Scientist: The target is a flagellar FliJ family protein from Algihabitans.

Target sequence: MTGAIENLVRLHRWTLDEKRRLLSDLERLAQRLSNDITLLDEEIASEQEVASRSLEGAVAYPAFVAVAKRRRDKLVESLRAVEAEGEEARMAVQTAFQELKKYELAQAGALKRAKDKAARAEQLVEDELGLELHRRRGQR

Starting minibinder: DIEEILEAMIEVFKDHKKDGRTEIRLYRIANGGDPDEVAKFGKERLKEMIKDFLDILEDVIESEEEE

The two are predicted to dock like this:
Amino acid sequence: MTGAIENLVRLHRWTLDEKRRLLSDLERLAQRLSNDITLLDEEIASEQEVASRSLEGAVAYPAFVAVAKRRRDKLVESLRAVEAEGEEARMAVQTAFQELKKYELAQAGALKRAKDKAARAEQLVEDELGLELHRRRGQR
Amino acid sequence: DIEEILEAMIEVFKDHKKDGRTEIRLYRIANGGDPDEVAKFGKERLKEMIKDFLDILEDVIESEEEE
Repeated sequence: MTGAIENLVRLHRWTLDEKRRLLSDLERLAQRLSNDITLLDEEIASEQEVASRSLEGAVAYPAFVAVAKRRRDKLVESLRAVEAEGEEARMAVQTAFQELKKYELAQAGALKRAKDKAARAEQLVEDELGLELHRRRGQR
Repeated sequence: DIEEILEAMIEVFKDHKKDGRTEIRLYRIANGGDPDEVAKFGKERLKEMIKDFLDILEDVIESEEEE
């Protein structure tokens, strides 16, 4: 069973594993960016409340919110890019899985043919032994 | 068939080249844009991919020689 089919199965399994790893990395980064946006929104809300109740907060709030909103825009842009890459990566995993299954089916067929060939060869040996035993009886 | 295997390996290599660019971009997003660290990551990832690819190629060559 070592041969062209086995090597193609190995190649496509390796490809599938690499695609899955990339997808996992994209999913983790998307989650981190989403969490960062949530934390930033909570910070903006907290500073807005502080600004409504103290002079120091009210003076500081406009500069803070300008920086925070620019940071939020960059996080959202990064998240959109990562999500787009993630969709492409999910499709690549599906394609790689379909290719692997194609070659696994070919390998299974080759194994079945080899097993059937071995069974026929064994049957021929058993048939030859039976004919030899019959031949010996007839001579006696 | 050796020709079919070589064609498949070429297509896989082209596909992993695109993945490599994506991985470098993700590393930059995740860890900041220090050019020296990004280049180091890219080199190490490329070495790993080439090693895996060559291991498969060696198996292909060994299978052909046994026949």

Every structure and binding outcome here is predicted, not measured.

In the first round, does H16R+K18H in the binder help or hurt?

Colleague: Neither, by prediction. Both mutations exchange polar side chains in the binder's first helix. The model can't place the binder reliably on the target before or after, so there are no contacts to compare.

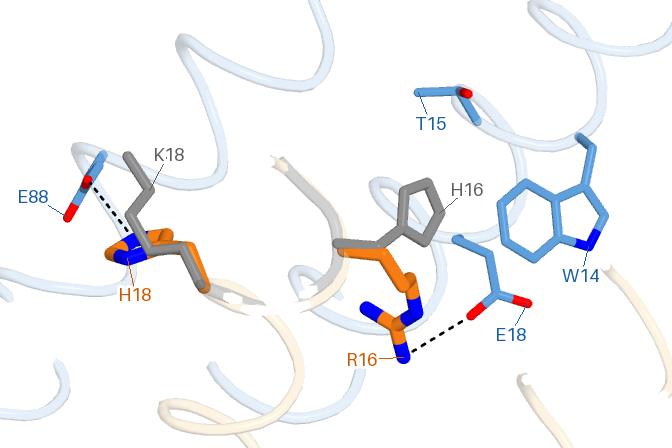
H16R+K18H with target Trp14, Thr15, Glu18 and Glu88; in the close-ups, old side chains are gray, new ones orange and target residues blue. Throughout, dashed lines are the polar contacts of just the one model drawn; some don't hold up in repeat predictions, and the text doesn't count them.

Scientist: Is H16F tolerated without loss of affinity?

Colleague: Yes, with predicted affinity about unchanged. Phenylalanine keeps a ring at binder position 16 but gives up histidine's hydrogen bonding. The docking stays uncertain.

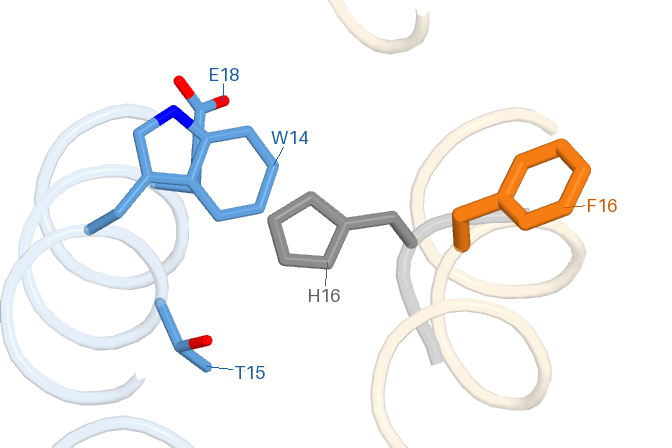
H16F with target Trp14, Thr15 and Glu18.

Scientist: Is I56D predicted to improve on the baseline?

Colleague: No, it's a step backward. It puts a charge in place of a hydrophobic side chain in the binder's second helix. That could spoil a nonpolar surface, though I have no dependable contacts to confirm it.

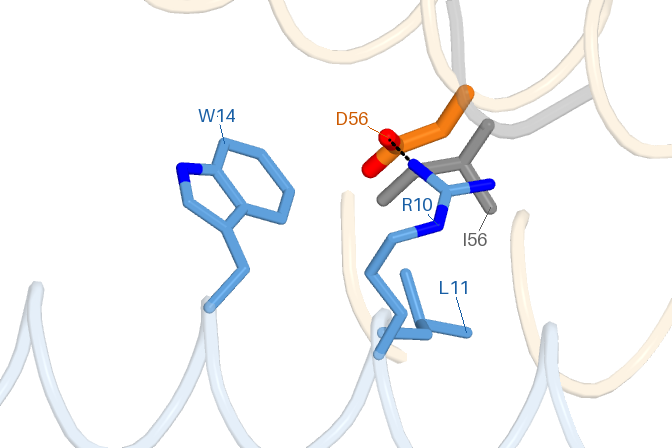
I56D with target Arg10, Leu11 and Trp14.

Scientist: Would you keep H16F+D59S or drop it?

Colleague: Either way; predicted binding hardly shifts, so the baseline stands. Removing a second-helix acid alongside H16F still leaves the binder without a defined position.

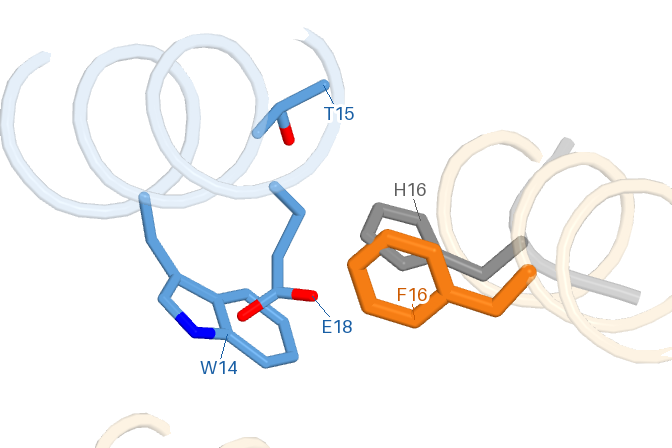
H16F with target Trp14, Thr15 and Glu18.

Scientist: I only have budget for variants that improve binding. Does D15P+A30I qualify?

Colleague: It doesn't; predicted binding goes down. Proline lacks the backbone NH that a helix uses, so it may disturb the first helix. But isoleucine adds bulk too, and neither structure is certain enough to separate the effects.

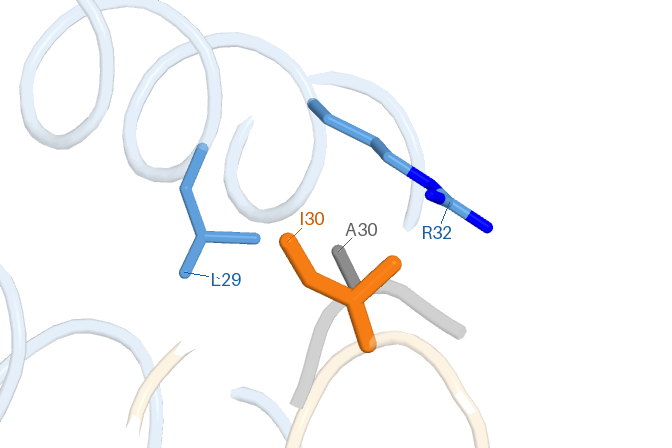
A30I with target Leu29 and Arg32.

Scientist: Does E4R help or hurt?

Colleague: Neither, in the model. The charge reverses near the start of the binder, but Arg4 finds no lasting partner on the target, which may be why it matters so little.

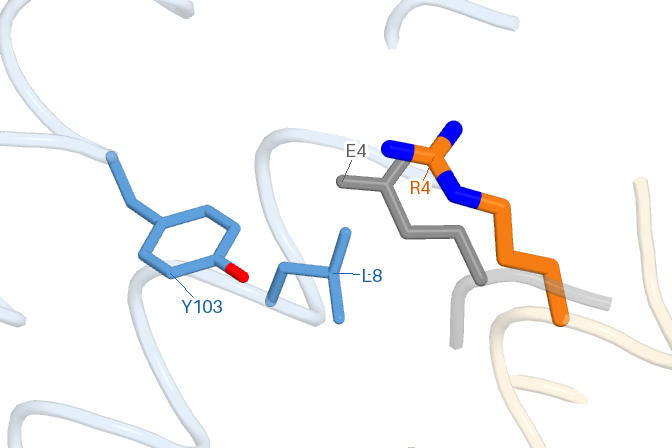
E4R with target Leu8 and Tyr103.

Scientist: Is T22A+A30I tolerated?

Colleague: No, predicted affinity is lost. The first helix loses a hydroxyl at position 22 and gains bulk at 30. A30I has now appeared in two losing pairs, but never alone, and the placement is too doubtful to explain either.

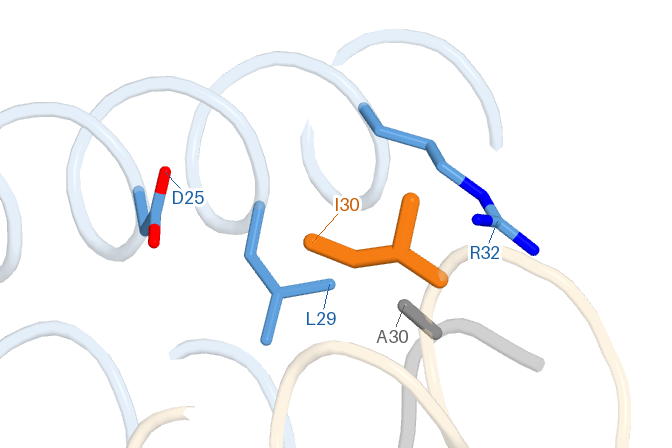
A30I with target Asp25, Leu29 and Arg32.

Scientist: Would E4Q+T22N be an improvement on the baseline?

Colleague: No, it's predicted to be a step backward. Both new side chains are neutral amides. Since position 4 tolerated a full charge reversal, I suspect the loss of binder Thr22, but there are no reliable contacts to check.

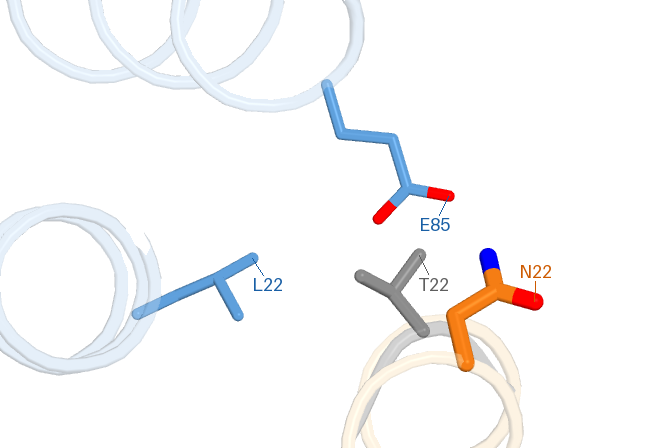
T22N with target Leu22 and Glu85.

Scientist: Keep or drop I5V+H16F?

Colleague: Either way; expected binding stays about level. Valine trims a carbon from binder Ile5, and adding that to H16F still yields no settled complex.

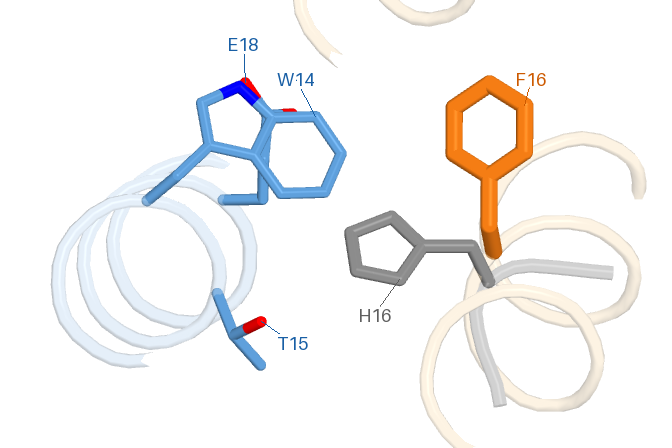
H16F with target Trp14, Thr15 and Glu18.

Scientist: Does I5V+R25V earn a place in my budget?

Colleague: It doesn't; predicted binding is flat. The same trim now comes with the loss of a positive charge in the first helix. With the docking unresolved, that says little about what binder Arg25 could do in a formed interface.

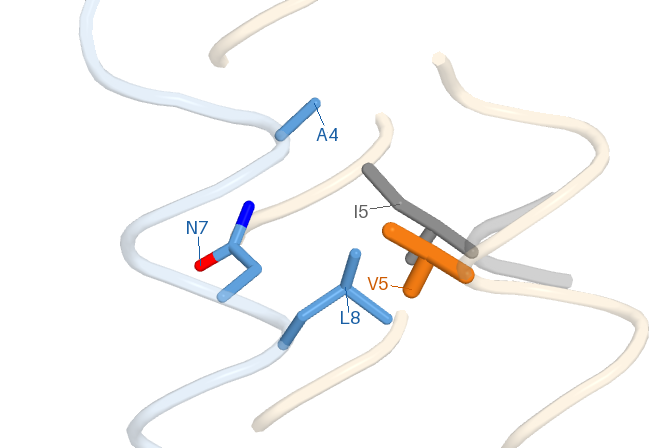
I5V with target Ala4, Asn7 and Leu8.

Scientist: Does A8L+D19E help or hurt?

Colleague: It hurts, according to the prediction. Both first-helix side chains grow, one nonpolar and one acidic. The structures are too uncertain to show why, so we stay with the starting sequence.

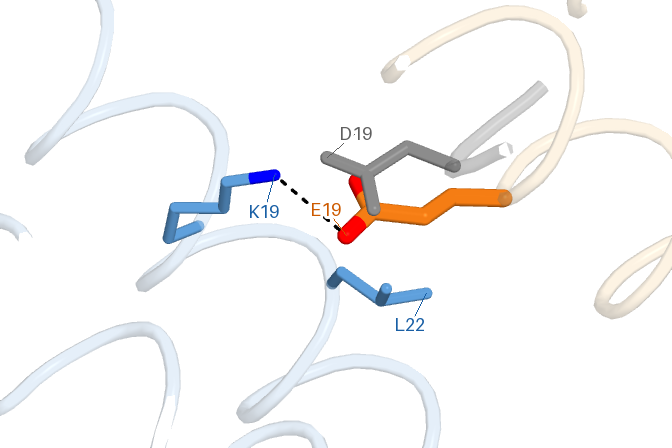
D19E with target Lys19 and Leu22.

Scientist: Can the binder take F53K+D59A without losing affinity?

Colleague: No, predicted affinity falls. The second helix trades an aromatic ring for a charge and also loses an acid. Losing Phe53 might weaken the binder's own core, but that is a guess without contacts to support it.

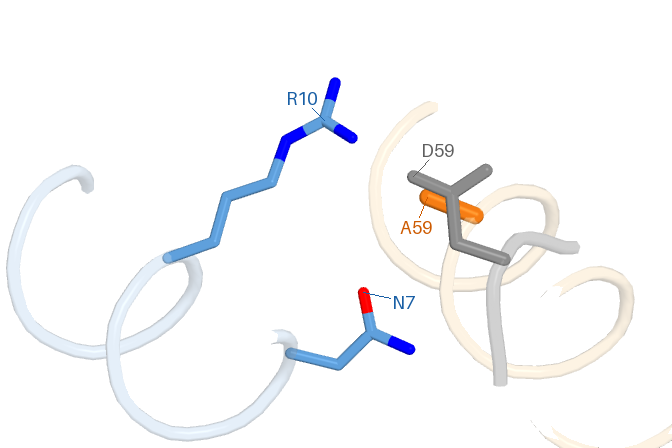
D59A with target Asn7 and Arg10.

Scientist: Is M49L predicted to improve on the baseline?

Colleague: Yes, it's an improvement, and it becomes the new baseline. With Met49, the binder has no trustworthy position. Now Leu49, in the second helix, rests against target Trp14. Leucine is branched and less flexible than methionine, so it plausibly offers the broad indole ring a better-defined nonpolar surface.

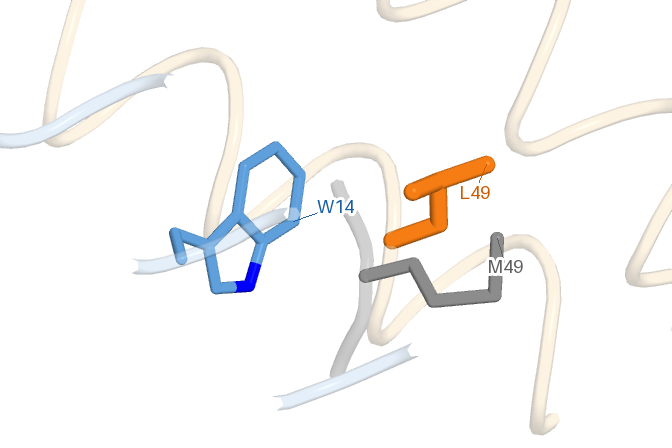
M49L with target Trp14.

Scientist: Building on that, would you keep L26A+Y27R or drop it?

Colleague: Keep it; predicted binding improves, so both mutations join the baseline. Binder Leu26 lay against the target's own Leu26, whereas the smaller alanine only grazes target Leu26, Leu29 and Val82. Binder Tyr27 had no consistent partner, while Arg27 leans on target Leu29, despite sitting near the positive target Arg28.

Nearby, binder Ala30 gains contact with target Leu33. Binder Glu23 leaves one target acid, Glu18, for another, Asp25. Binder Lys18 loses its salt bridge to target Glu88, and binder Thr22 its contact with target Leu22. Less bulk at 26 may let the first helix settle differently, but I can't credit either mutation alone.

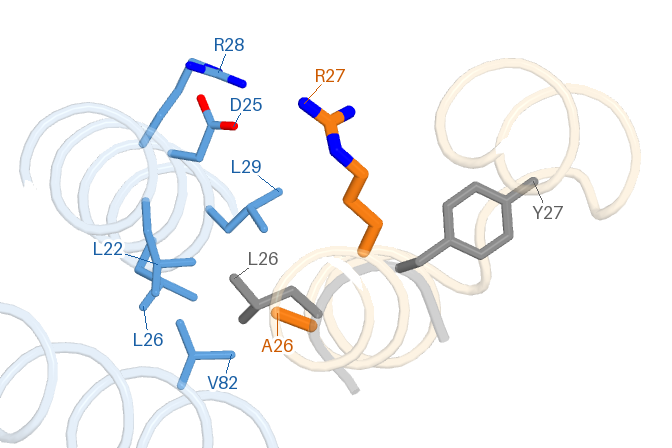
L26A+Y27R with target Leu22, Asp25, Leu26, Arg28, Leu29 and Val82.

Scientist: I'm still paying only for better binding. Does V12I+D52I qualify?

Colleague: It qualifies; predicted binding goes up by a lot, and this is the new baseline. Binder Asp52 touched and hydrogen-bonded to target Trp14, but sat close to the like charge of target Glu18. Ile52 instead nestles against target Arg10, Leu11 and Trp14. In the first helix, Val12 touched target Leu11 and Trp14, and Ile12 retains only Leu11.

The whole binder shifts. Its His16 exchanges simple contact with target Thr15 and Glu18 for a hydrogen bond to Glu18, and its Met9 leaves target Leu11. Its loop residues Asn31 and Gly32 gain backbone hydrogen bonds to target Arg32 and Arg28, respectively. Replacing a repelled acid with a hydrophobic side chain on a largely nonpolar patch is a likely reason for the gain, though the two mutations aren't tested separately.

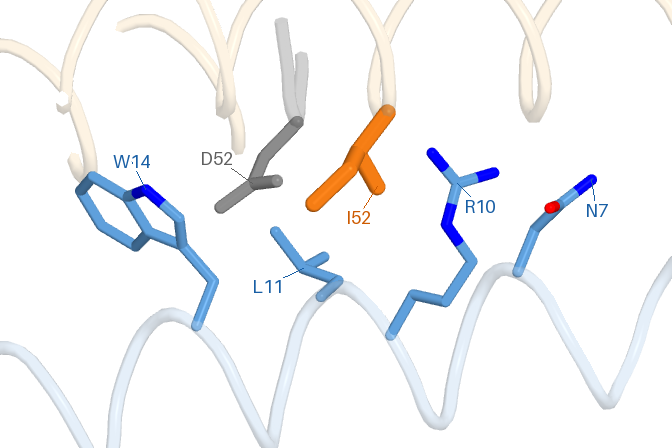
D52I with target Asn7, Arg10, Leu11 and Trp14, the old binder laid onto the new pose.

Scientist: Does T22I+K40E help or hurt?

Colleague: It hurts predicted binding badly. Binder Thr22 sat against target Glu85; isoleucine keeps that contact and adds target Leu22. Position 40, in the second helix, has no persistent target partner with either charge.

Although binder Ile12 regains target Trp14, hydrogen bonds disappear from binder His16 to target Glu18, from binder Gly32 to target Arg28, and from the backbone of binder Arg45 to target Trp14. The larger side chain at 22 may push the binder out of alignment, but this pair can't rule out K40E.

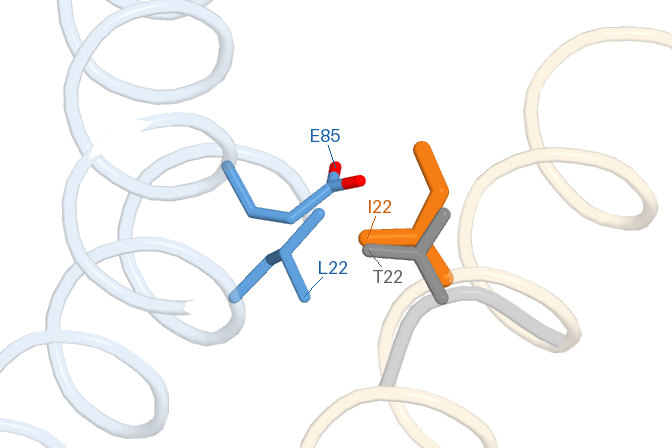
T22I with target Leu22 and Glu85.

Scientist: Is E23A+D59S tolerated?

Colleague: No, predicted affinity drops sharply. Binder Glu23 formed a salt bridge with target Arg21 and touched target Leu22 and Asp25; alanine just brushes Leu22. Binder Asp59 lay against target Ala4 and hydrogen-bonded to target Asn7; serine only skims those two and Gly3. The loop also loses its backbone bonds to target Arg28 and Arg32.

Each helix gives up a polar anchor, which probably outweighs relieving the repulsion between binder Glu23 and target Asp25. D59S seemed harmless alongside H16F earlier, but that baseline had no defined interface to lose.

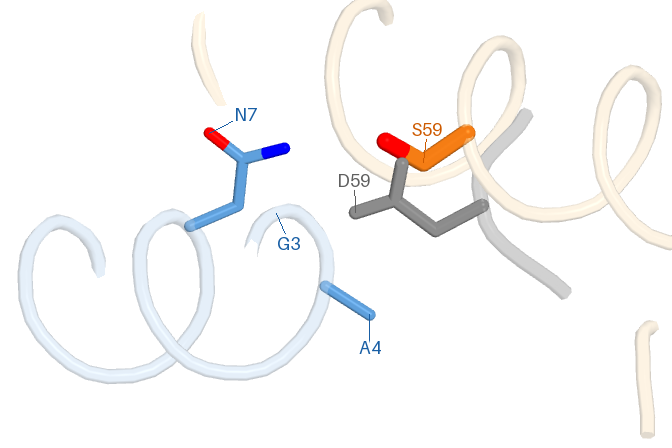
D59S with target Gly3, Ala4 and Asn7.

Scientist: Is H16F+N31L predicted to beat the baseline?

Colleague: No, it's a step backward. Binder Phe16 still touches target Trp14, but cannot make histidine's hydrogen bond to target Glu18. In the loop, Leu31 lies against target Leu29 and Arg32, without the backbone bond Asn31 made to Arg32. Binder Gly32 and Arg45 also lose hydrogen bonds to target Arg28 and Trp14, respectively.

New contacts with target Leu8, Leu11 and Trp14 apparently don't compensate. H16F was neutral on the starting sequence, so either histidine matters once the binder is seated, or N31L does the damage, or both.

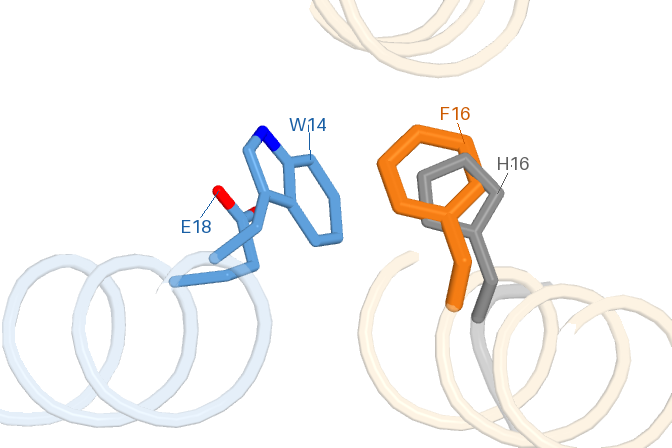
H16F with target Trp14 and Glu18.

Scientist: And T22I alone: keep it or drop it?

Colleague: Drop it; predicted binding suffers severely, so K40E isn't needed for a large loss. This time binder Ile22 touches target Leu22 and leaves Glu85, threonine's partner. Binder Ile5 and Asp19 gain contacts with target Leu8 and Lys19, respectively, while binder Glu23 loses contact with target Asp25.

Both T22I variants lose the hydrogen bonds from binder His16 to target Glu18 and from binder Gly32 to target Arg28. I infer that threonine's size and polarity help keep the first helix aligned. That would also fit the earlier losses with alanine and asparagine here, though each came with another mutation.

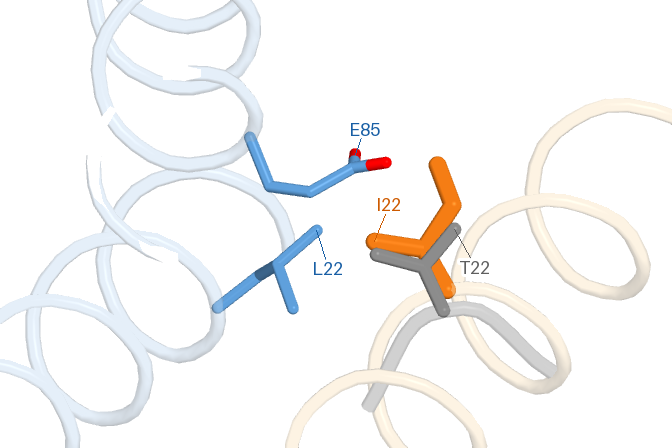
T22I with target Leu22 and Glu85.

Scientist: Which design comes out best overall?

Colleague: The one carrying V12I+L26A+Y27R+M49L+D52I. It is predicted to bind far better than the start, with a confidently modelled interface.

Final sequence: DIEEILEAMIEIFKDHKKDGRTEIRARRIANGGDPDEVAKFGKERLKELIKIFLDILEDVIESEEEE

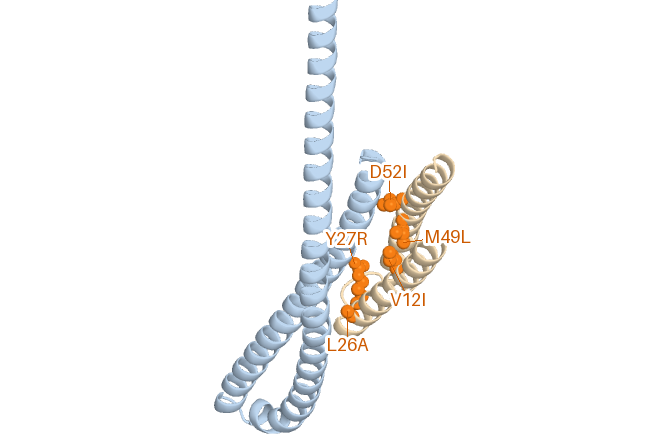
The whole final complex, with the target pale blue, the binder pale orange and the side chains that differ from the start as orange spheres.

Scientist: So what does this target want from a binder?

Colleague: The predictions favor branched hydrophobic side chains over target Leu11 and Trp14, supplied by binder Ile12, Leu49, Ile52 and Ile56. Leu49 is the one gain traced to a single mutation. Farther along, they favor small Ala26 together with Arg27, and binder Ala30 meets target Leu29 and Leu33.

Around those patches, they favor matched polar partners. Binder Asp15 and Asp19 pair with target Lys19, Glu23 with target Arg21, and Asp55 with target Arg10. Binder Arg25 pairs with target Glu85, Arg45 with target Glu18, and Arg27, in the final pose, with target Asp25. Hydrogen bonds join binder His16 to target Glu18, binder Asp59 to target Asn7, and the loop backbone to target Arg28 and Arg32. Most of these aren't tested individually.

The predictions argue against acids at binder position 56 and probably 52, against shortening Glu23 and Asp59 together, and against making positions 16 and 31 both hydrophobic. They also favor keeping Thr22: isoleucine there gains a nonpolar contact, but the binder loses hydrogen bonds elsewhere and its predicted binding falls steeply.